The target was an N-acetyltransferase from Tissierellia bacterium, with the sequence: MKFVRGNYCIYVGYHESDNQAAIRYRDYKDGVKEVYDTVVKSQLSGQGIGKKLVAEMADLARDEGFKIYPTCPYAGKVMLGNPEYEDVLYLG

The starting binder was a nanobody, numbered here sequentially along its chain: QVQLQESGGGLVMTGGSLRLSCAVSGRTDDDLFMAWFRQAPGKEREFVSGMMWDGGTTYSADSVKDRFTISRDKTKNTVYLQMNSLKPEDTAVYYCAAFRFGVGVLIKDASSYDYWGQGTQVTVSS

Folding the sequences together gives this model.
Amino acid sequence: MKFVRGNYCIYVGYHESDNQAAIRYRDYKDGVKEVYDTVVKSQLSGQGIGKKLVAEMADLARDEGFKIYPTCPYAGKVMLGNPEYEDVLYLG
Amino acid sequence: QVQLQESGGGLVMTGGSLRLSCAVSGRTDDDLFMAWFRQAPGKEREFVSGMMWDGGTTYSADSVKDRFTISRDKTKNTVYLQMNSLKPEDTAVYYCAAFRFGVGVLIKDASSYDYWGQGTQVTVSS
């Protein structure tokens, strides 16, 4: 399974606008990106792809030096539920 | 949809311990985040500690880290705050609060929380 860093997204599939799974973000404030959407199409469900997208997003944040503000309910629950993400969470 | 009621506050000496309880009633499910806030006279409410109702990682303000521990008991529908090594600076009204995941997860920001208890006074004397 190959995760591709696109323009304001990380995805699995043919293209950033045509894919089977994606996590999407946008600028929120200086040093902070908002993760607003995490989608895994049904043909990929049950394989832990959503959690892997969050992990890839966290690695991107570490690589580029920003914090994540997860407004997507899925990403929020995954990140707040795992101490691995404490270093990249923007908590206010 | 969710109601919160704190108890366990009181007067305690510096260095002492106290355990706060928050009774949780109504619809409780795995998307609820629980937290304790406190408000000292003349100050804004500040985040103390929080955790998912479902369990896992706990979060605490630096000023109370290693002294205060949040926990919960799903069978009793209760969230606890164990407060050890209390200092006069810990004197405040303590509030239990909760939100459901949907919009924003700034767990340290009181404006993120939809449900609040009425508060319980903790007074730490010298």

All structures and binding outcomes described below were computed predictions, and none was measured experimentally.

In the first trial, the binder changes D31→S and Y59→F gave a design predicted to be essentially indistinguishable from its parent, the starting nanobody. They removed a negative charge from CDR1 and a hydroxyl from CDR2. Neither design could be placed reliably on the target, so no contacts could be compared, and the parent was retained.

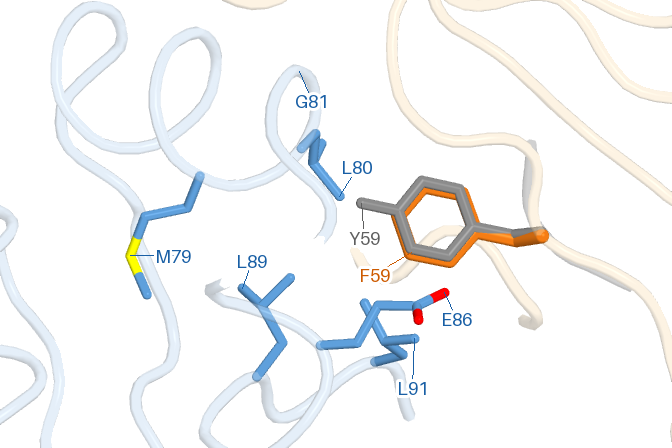
Y59→F, with the old side chain in gray, the new one in orange, and target residues including L80, G81 and L91 in blue. Here and below, any dashes link polar atoms that lie close in one sampled model; the text goes by what most predictions agree on, which may be fewer bonds.

Following F101→W and V103→P in CDR3, the binder was predicted to bind more tightly, and it acquired a well-defined pose. W101 lay against target G76 and L80, while P103 met target T71 and P73. A glycine in a helix leaves room for an aromatic ring, and proline restricts a loop's flexibility, so either change could have helped. Both were carried forward.

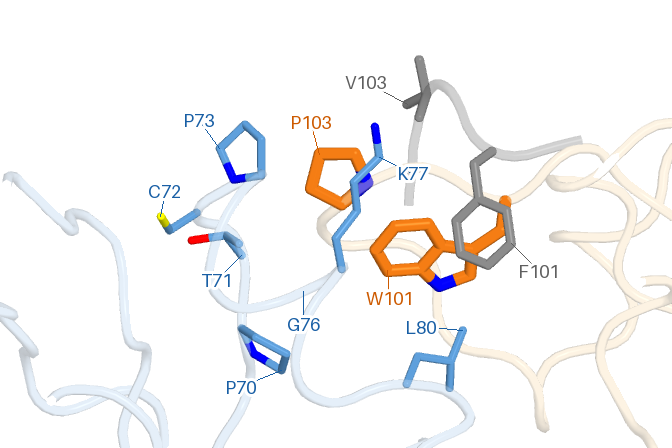
F101→W and V103→P near target P73, G76 and L80, with the old binder superposed on the new pose.

Modelling of T58→Y with P103→D placed the variant far below the parent, with no dependable pose. In CDR2, T58 had only grazed target E86, whereas P103 had rested on target T71 and P73. Aspartate is costly to strip of water and may have suited that uncharged patch poorly, although the larger residue at position 58 could also have contributed.

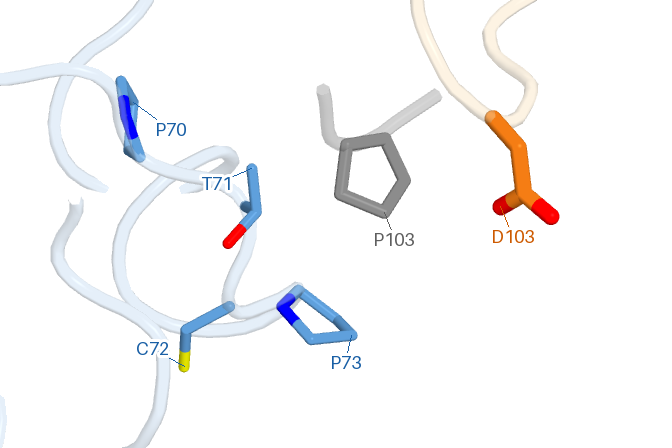
P103→D near target T71 and P73, shown in the parent's pose.

Together, F33→W, T58→R and Y59→T greatly weakened predicted binding and left the binder's position uncertain. F33 in CDR1 and Y59 in CDR2 had both contacted target L80, and Y59 had also reached target L91 and hydrogen-bonded to the backbone of G81. Threonine was probably too short to do the same, though its effect was not isolated.

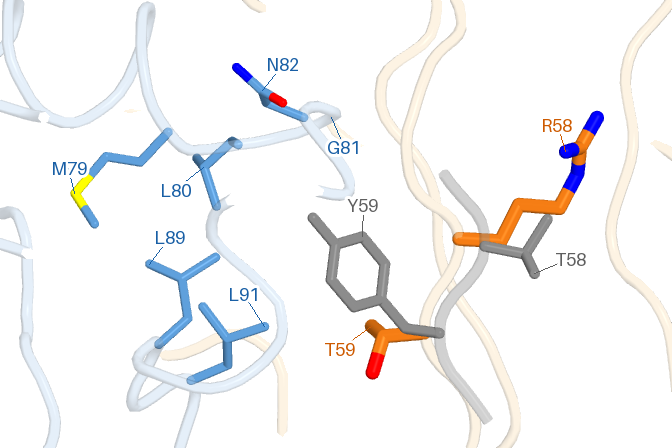
Y59→T and T58→R beside target L80, G81 and L91.

The combination of W101→F, G102→K and K108→R was flagged as probably tighter than the parent. The restored F101 covered target G76 and L80, as tryptophan had, and also touched K77. Position 102 made no persistent contact before or after, and R108 kept the lysine's packing and backbone hydrogen bond with target L91. Elsewhere, binder Y59 gained contact with target L89. The extra packing may explain the improvement, but no single change could be credited. This design became the parent.

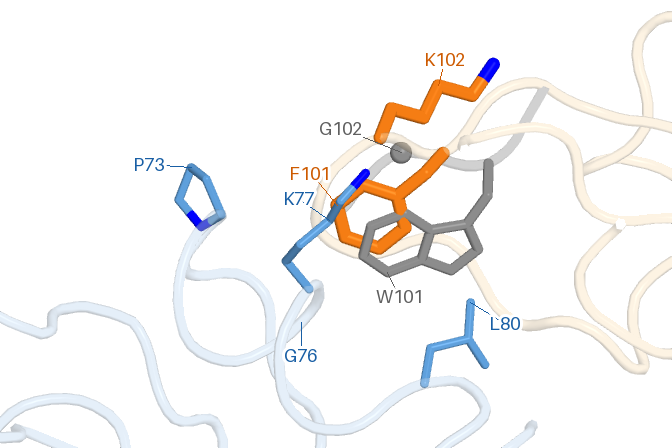
W101→F and G102→K with target G76, K77 and L80.

After P103→A, G104→Q and R108→K, the binder was expected to hold the target less tightly. A103 still met target P73, and K108 kept the bond to target L91 while adding contact with G92. However, the backbone of G104 had hydrogen-bonded to target Y69 and P70, which Q104 merely brushed. Binder T57 and Y59 also lost their respective packing against target N82 and L89. Glycine may have allowed a close backbone approach that glutamine could not.

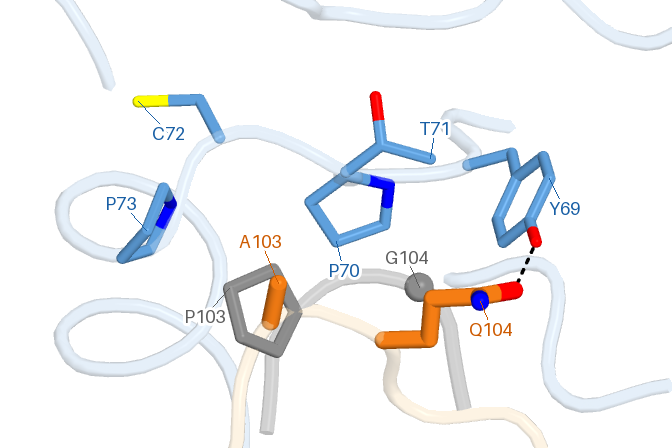
P103→A and G104→Q beside target Y69, P70 and P73.

Evaluation of M34→V with R100→H placed the design far above the parent in predicted binding, and both changes were carried forward. Neither position, in CDR1 and CDR3 respectively, made a lasting target contact before or after, but binder D31 gained a salt bridge to target K77. The changes may have adjusted how the loops sat, since direct contacts at the altered positions did not explain the gain.

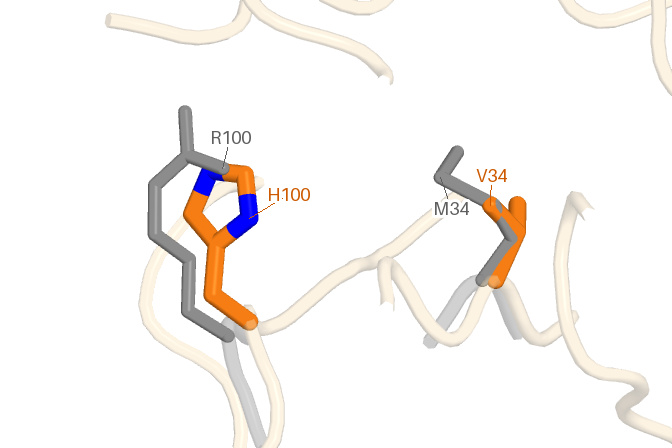
M34→V and R100→H, with no target residue near enough to be drawn.

Introducing F99→W, L106→A and R108→N into CDR3 sharply weakened modelled binding, and no reliable pose emerged. F99 had only skimmed target L80, but L106 had nestled among target Y69, Y90, L91 and G92, and R108 had paired with the backbone of L91. Shortening leucine to alanine plausibly removed much of the nonpolar packing at the target's C-terminal end.

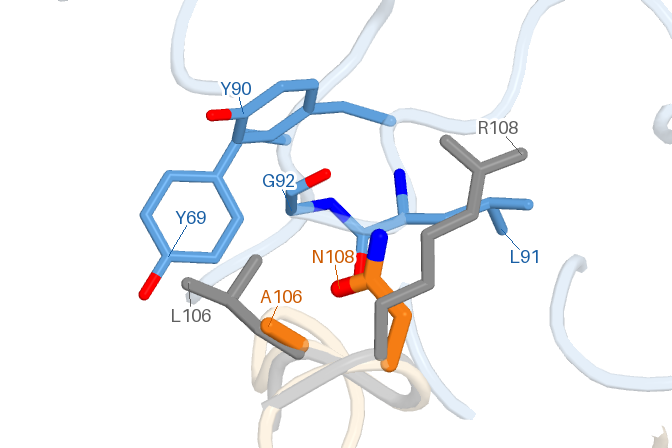
L106→A and R108→N near target Y69, Y90 and L91, shown in the parent's pose.

The pair T57→F and P103→I was flagged as probably much looser than the parent. In CDR2, T57 had lain along target G81, N82 and P83, hydrogen-bonding to the G81 backbone and to E86. F57 touched target L80 and G81 but made neither bond. Although I103 reached target T71 and G76 as well as P73, the binder's D31 salt bridge disappeared, and its F33 and M52 left target L80. Broader contact at one position thus came with losses across the interface.

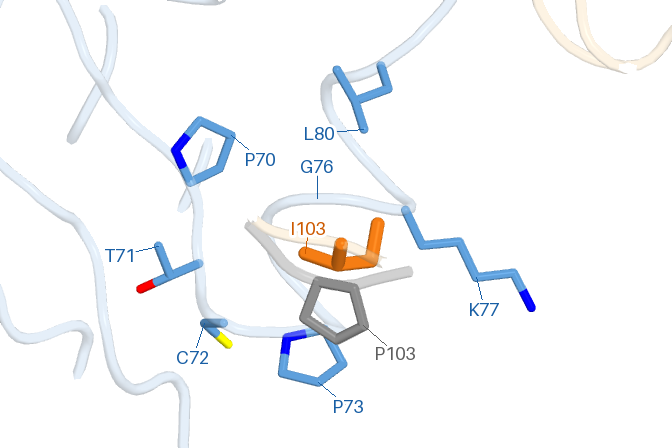
P103→I among target T71, P73 and G76.

With T57→V, P103→F and R108→K, the binder was predicted to bind far less tightly, in a shifted pose. Valine resembles threonine in shape but lacks its hydroxyl, and V57 kept contact with target G81 and P83 without the hydrogen bonds. F103 spread from target P73 to G76 and K77, and K108 stayed paired with target L91. Binder D31, F33 and M52 again lost their contacts. Either the missing hydroxyl or the added bulk might have displaced the binder.

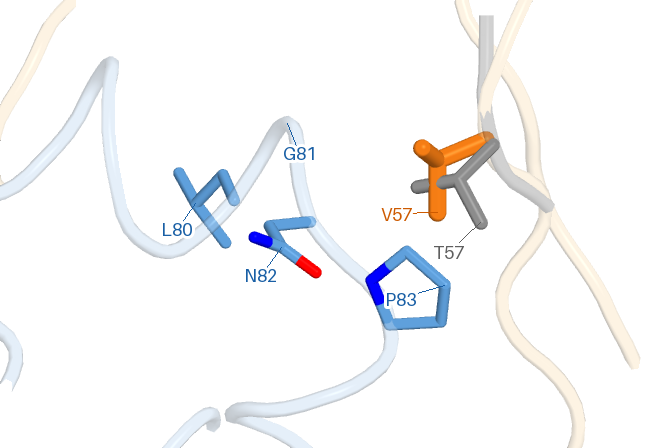
T57→V near target G81, N82 and P83, with the old binder superposed on the new pose.

Computation ranked the variant carrying F101→R and R108→F far below the parent and could not settle its position. F101 had lain against target G76 and K77, so arginine would have brought a positive charge close to that lysine. R108 had bonded to target L91 through its backbone, which phenylalanine could in principle also do, making position 101 the easier loss to rationalize.

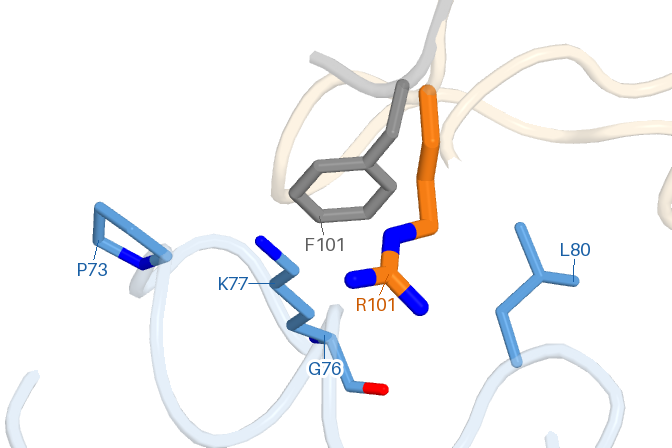
F101→R beside target G76 and K77, shown in the parent's pose.

The changes Y59→T, G104→W and R108→L severely weakened predicted binding, leaving no credible pose. Y59 had spanned target L80, G81, L89 and L91, a leucine-rich surface well suited to an aromatic ring. G104 and R108 had made backbone hydrogen bonds to target Y69 and L91, respectively. The variant probably lost packing at position 59 while crowding position 104.

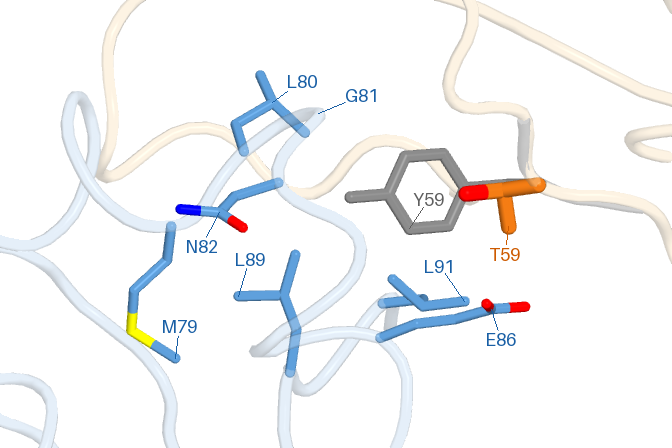
Y59→T with target L80, L89 and L91, shown in the parent's pose.

A design with D31→Y, F33→L and L106→Y was predicted to be much looser than the parent and adopted a different pose. Y31 could not form the salt bridge to target K77 and only grazed P73, while L33 lost the contact with target L80. Y106 left the leucine's site by target Y69 and Y90 for L80, G81, E86, L89 and L91, hydrogen-bonding to E86. Binder Y59 had occupied much of that surface, so these contacts reflected a rearranged interface.

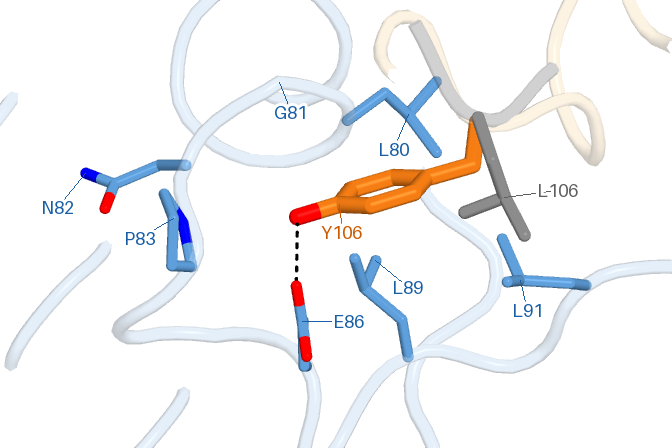
L106→Y near target L80, E86 and L91, with the old binder superposed on the new pose.

Following Y59→F and F101→I, the binder was expected to bind far more weakly and could no longer be placed with confidence. The first change removed the hydroxyl that presumably bonded to the backbone of target G81, and the second replaced a flat ring on target G76 and K77 with a branched chain. Either could have mattered. Y59→F had seemed harmless in the first trial, but that parent had no defined interface to lose.

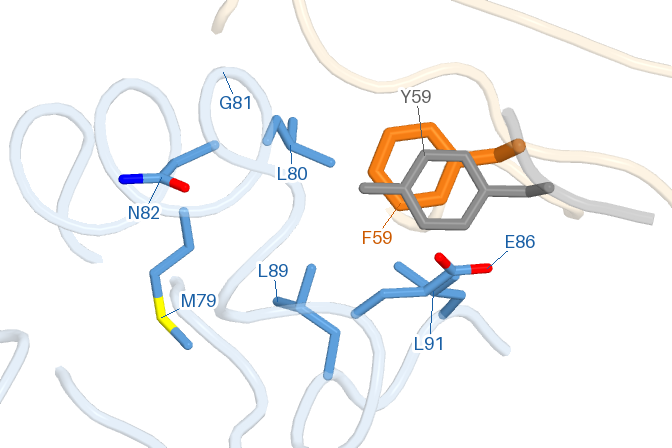
Y59→F beside target L80, G81 and L89.

Modelling of G56→L with L106→S put the variant far beneath the parent, without a settled pose. G56 in CDR2 had lightly touched target G81, where leucine may have lacked room. Serine, being small and polar, was unlikely to replace the packing of L106 against target Y69, Y90 and L91, consistent with the earlier alanine variant.

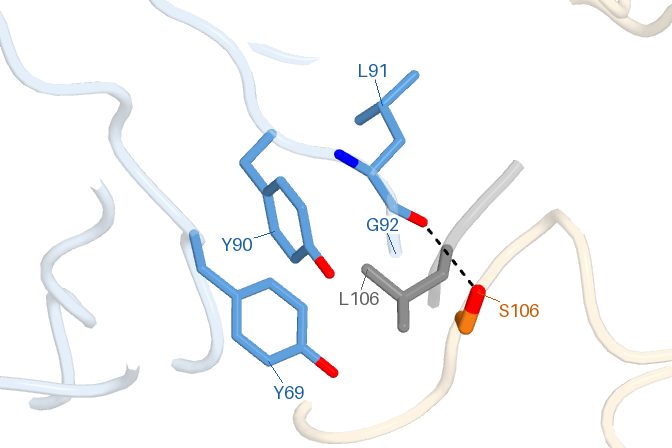
L106→S with target Y69, Y90, L91 and G92.

Combining M52→F, T57→I and L106→S greatly reduced predicted binding, and the pose became indeterminate. The flexible methionine against target L80 gave way to a rigid ring, position 57 lost its hydroxyl near target E86, and the leucine against target Y69 and Y90 was again removed. With CDR2 and CDR3 disturbed together, the loss could not be apportioned.

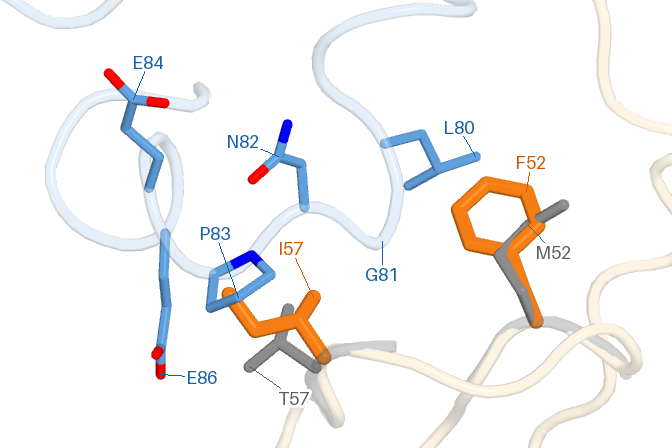
T57→I and M52→F near target L80, G81 and E86, shown in the parent's pose.

The set F101→E, G104→M and I107→E was flagged as probably far looser than the parent and yielded no trustworthy pose. Glutamates replaced nonpolar side chains that had rested on target G76 and K77 (F101) and on target L91 (I107), while methionine added bulk beside target Y69. Any attraction between E101 and target K77 was apparently insufficient to compensate.

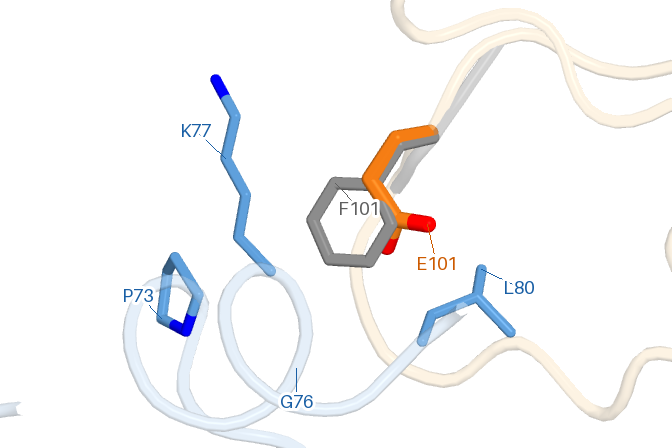
F101→E beside target G76 and K77, shown in the parent's pose.

After T57→Y, P103→L and I107→Y, the binder was predicted to hold the target much less tightly, with no clear placement. Each change enlarged a residue already in contact: T57 along target G81 to P83, P103 on target P73, and I107 on target L91. The added volume may have obstructed the backbone pairing at positions 57 and 107.

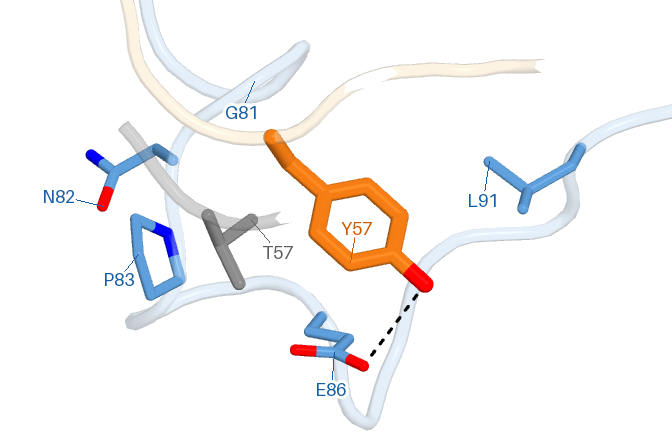
T57→Y with target G81, P83 and E86.

Evaluation of T57→F, V105→I and R108→K placed predicted binding far below the parent's, and the pose moved. F57 again met target L80 and G81 without the threonine's hydrogen bonds, I105 lost the valine's slight contact with target Y69, and K108 remained paired with target L91. Binder D31, F33 and M52 lost their contacts, as in the earlier F57 and V57 variants. Because P103 was intact here, replacement of T57 was the likeliest common cause.

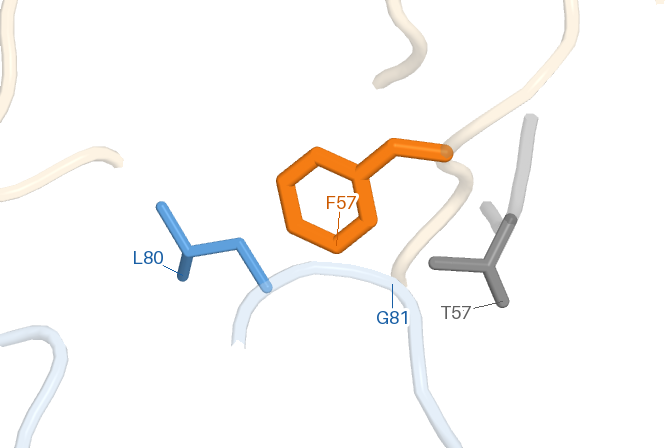
T57→F near target L80 and G81, with the old binder superposed on the new pose.

The best design overall came from the seventh trial and carried M34→V, R100→H, G102→K, V103→P and K108→R. It had a confidently modelled interface and was predicted to bind far better than the starting nanobody. Its sequence was: QVQLQESGGGLVMTGGSLRLSCAVSGRTDDDLFVAWFRQAPGKEREFVSGMMWDGGTTYSADSVKDRFTISRDKTKNTVYLQMNSLKPEDTAVYYCAAFHFKPGVLIRDASSYDYWGQGTQVTVSS

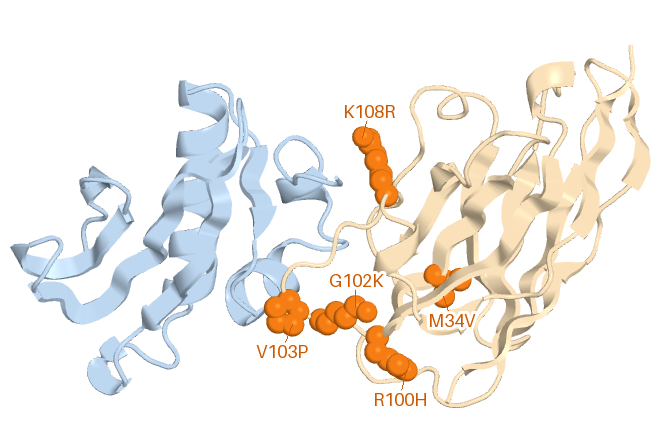
The final complex, with the target in pale blue, the binder in pale orange, and side chains that differ from the start as orange spheres.

Taken together, the predictions favored a binder that combined nonpolar packing around target L80 and L91 with backbone hydrogen bonds to the target's loops. In CDR2, this meant a small hydroxyl-bearing threonine at position 57, facing target G81 to P83 and E86, and a tyrosine at 59 that covered the leucines and bonded to target G81. Binder F33 and M52 added hydrophobic contact with target L80, and an acidic residue at 31 paired with target K77. In CDR3, the favored residues were an aromatic at 101 against target G76, proline at 103 against target P73, glycine at 104 beside target Y69, and aliphatic side chains at 106 and 107, with the backbones of 107 and 108 bonded to target L91. Arginine and lysine both preserved that bond at 108. Binder V34 and H100 were favored as a pair despite lacking steady target contact.

The predictions disfavored designs with bulky or purely nonpolar replacements for binder T57, loss of the Y59 ring or hydroxyl, charges at 101, 103 or 107, larger residues at 103 or 104, or small residues or tyrosine at 106. Because every trial combined changes, these preferences remain inferences, best supported where the same pattern recurred.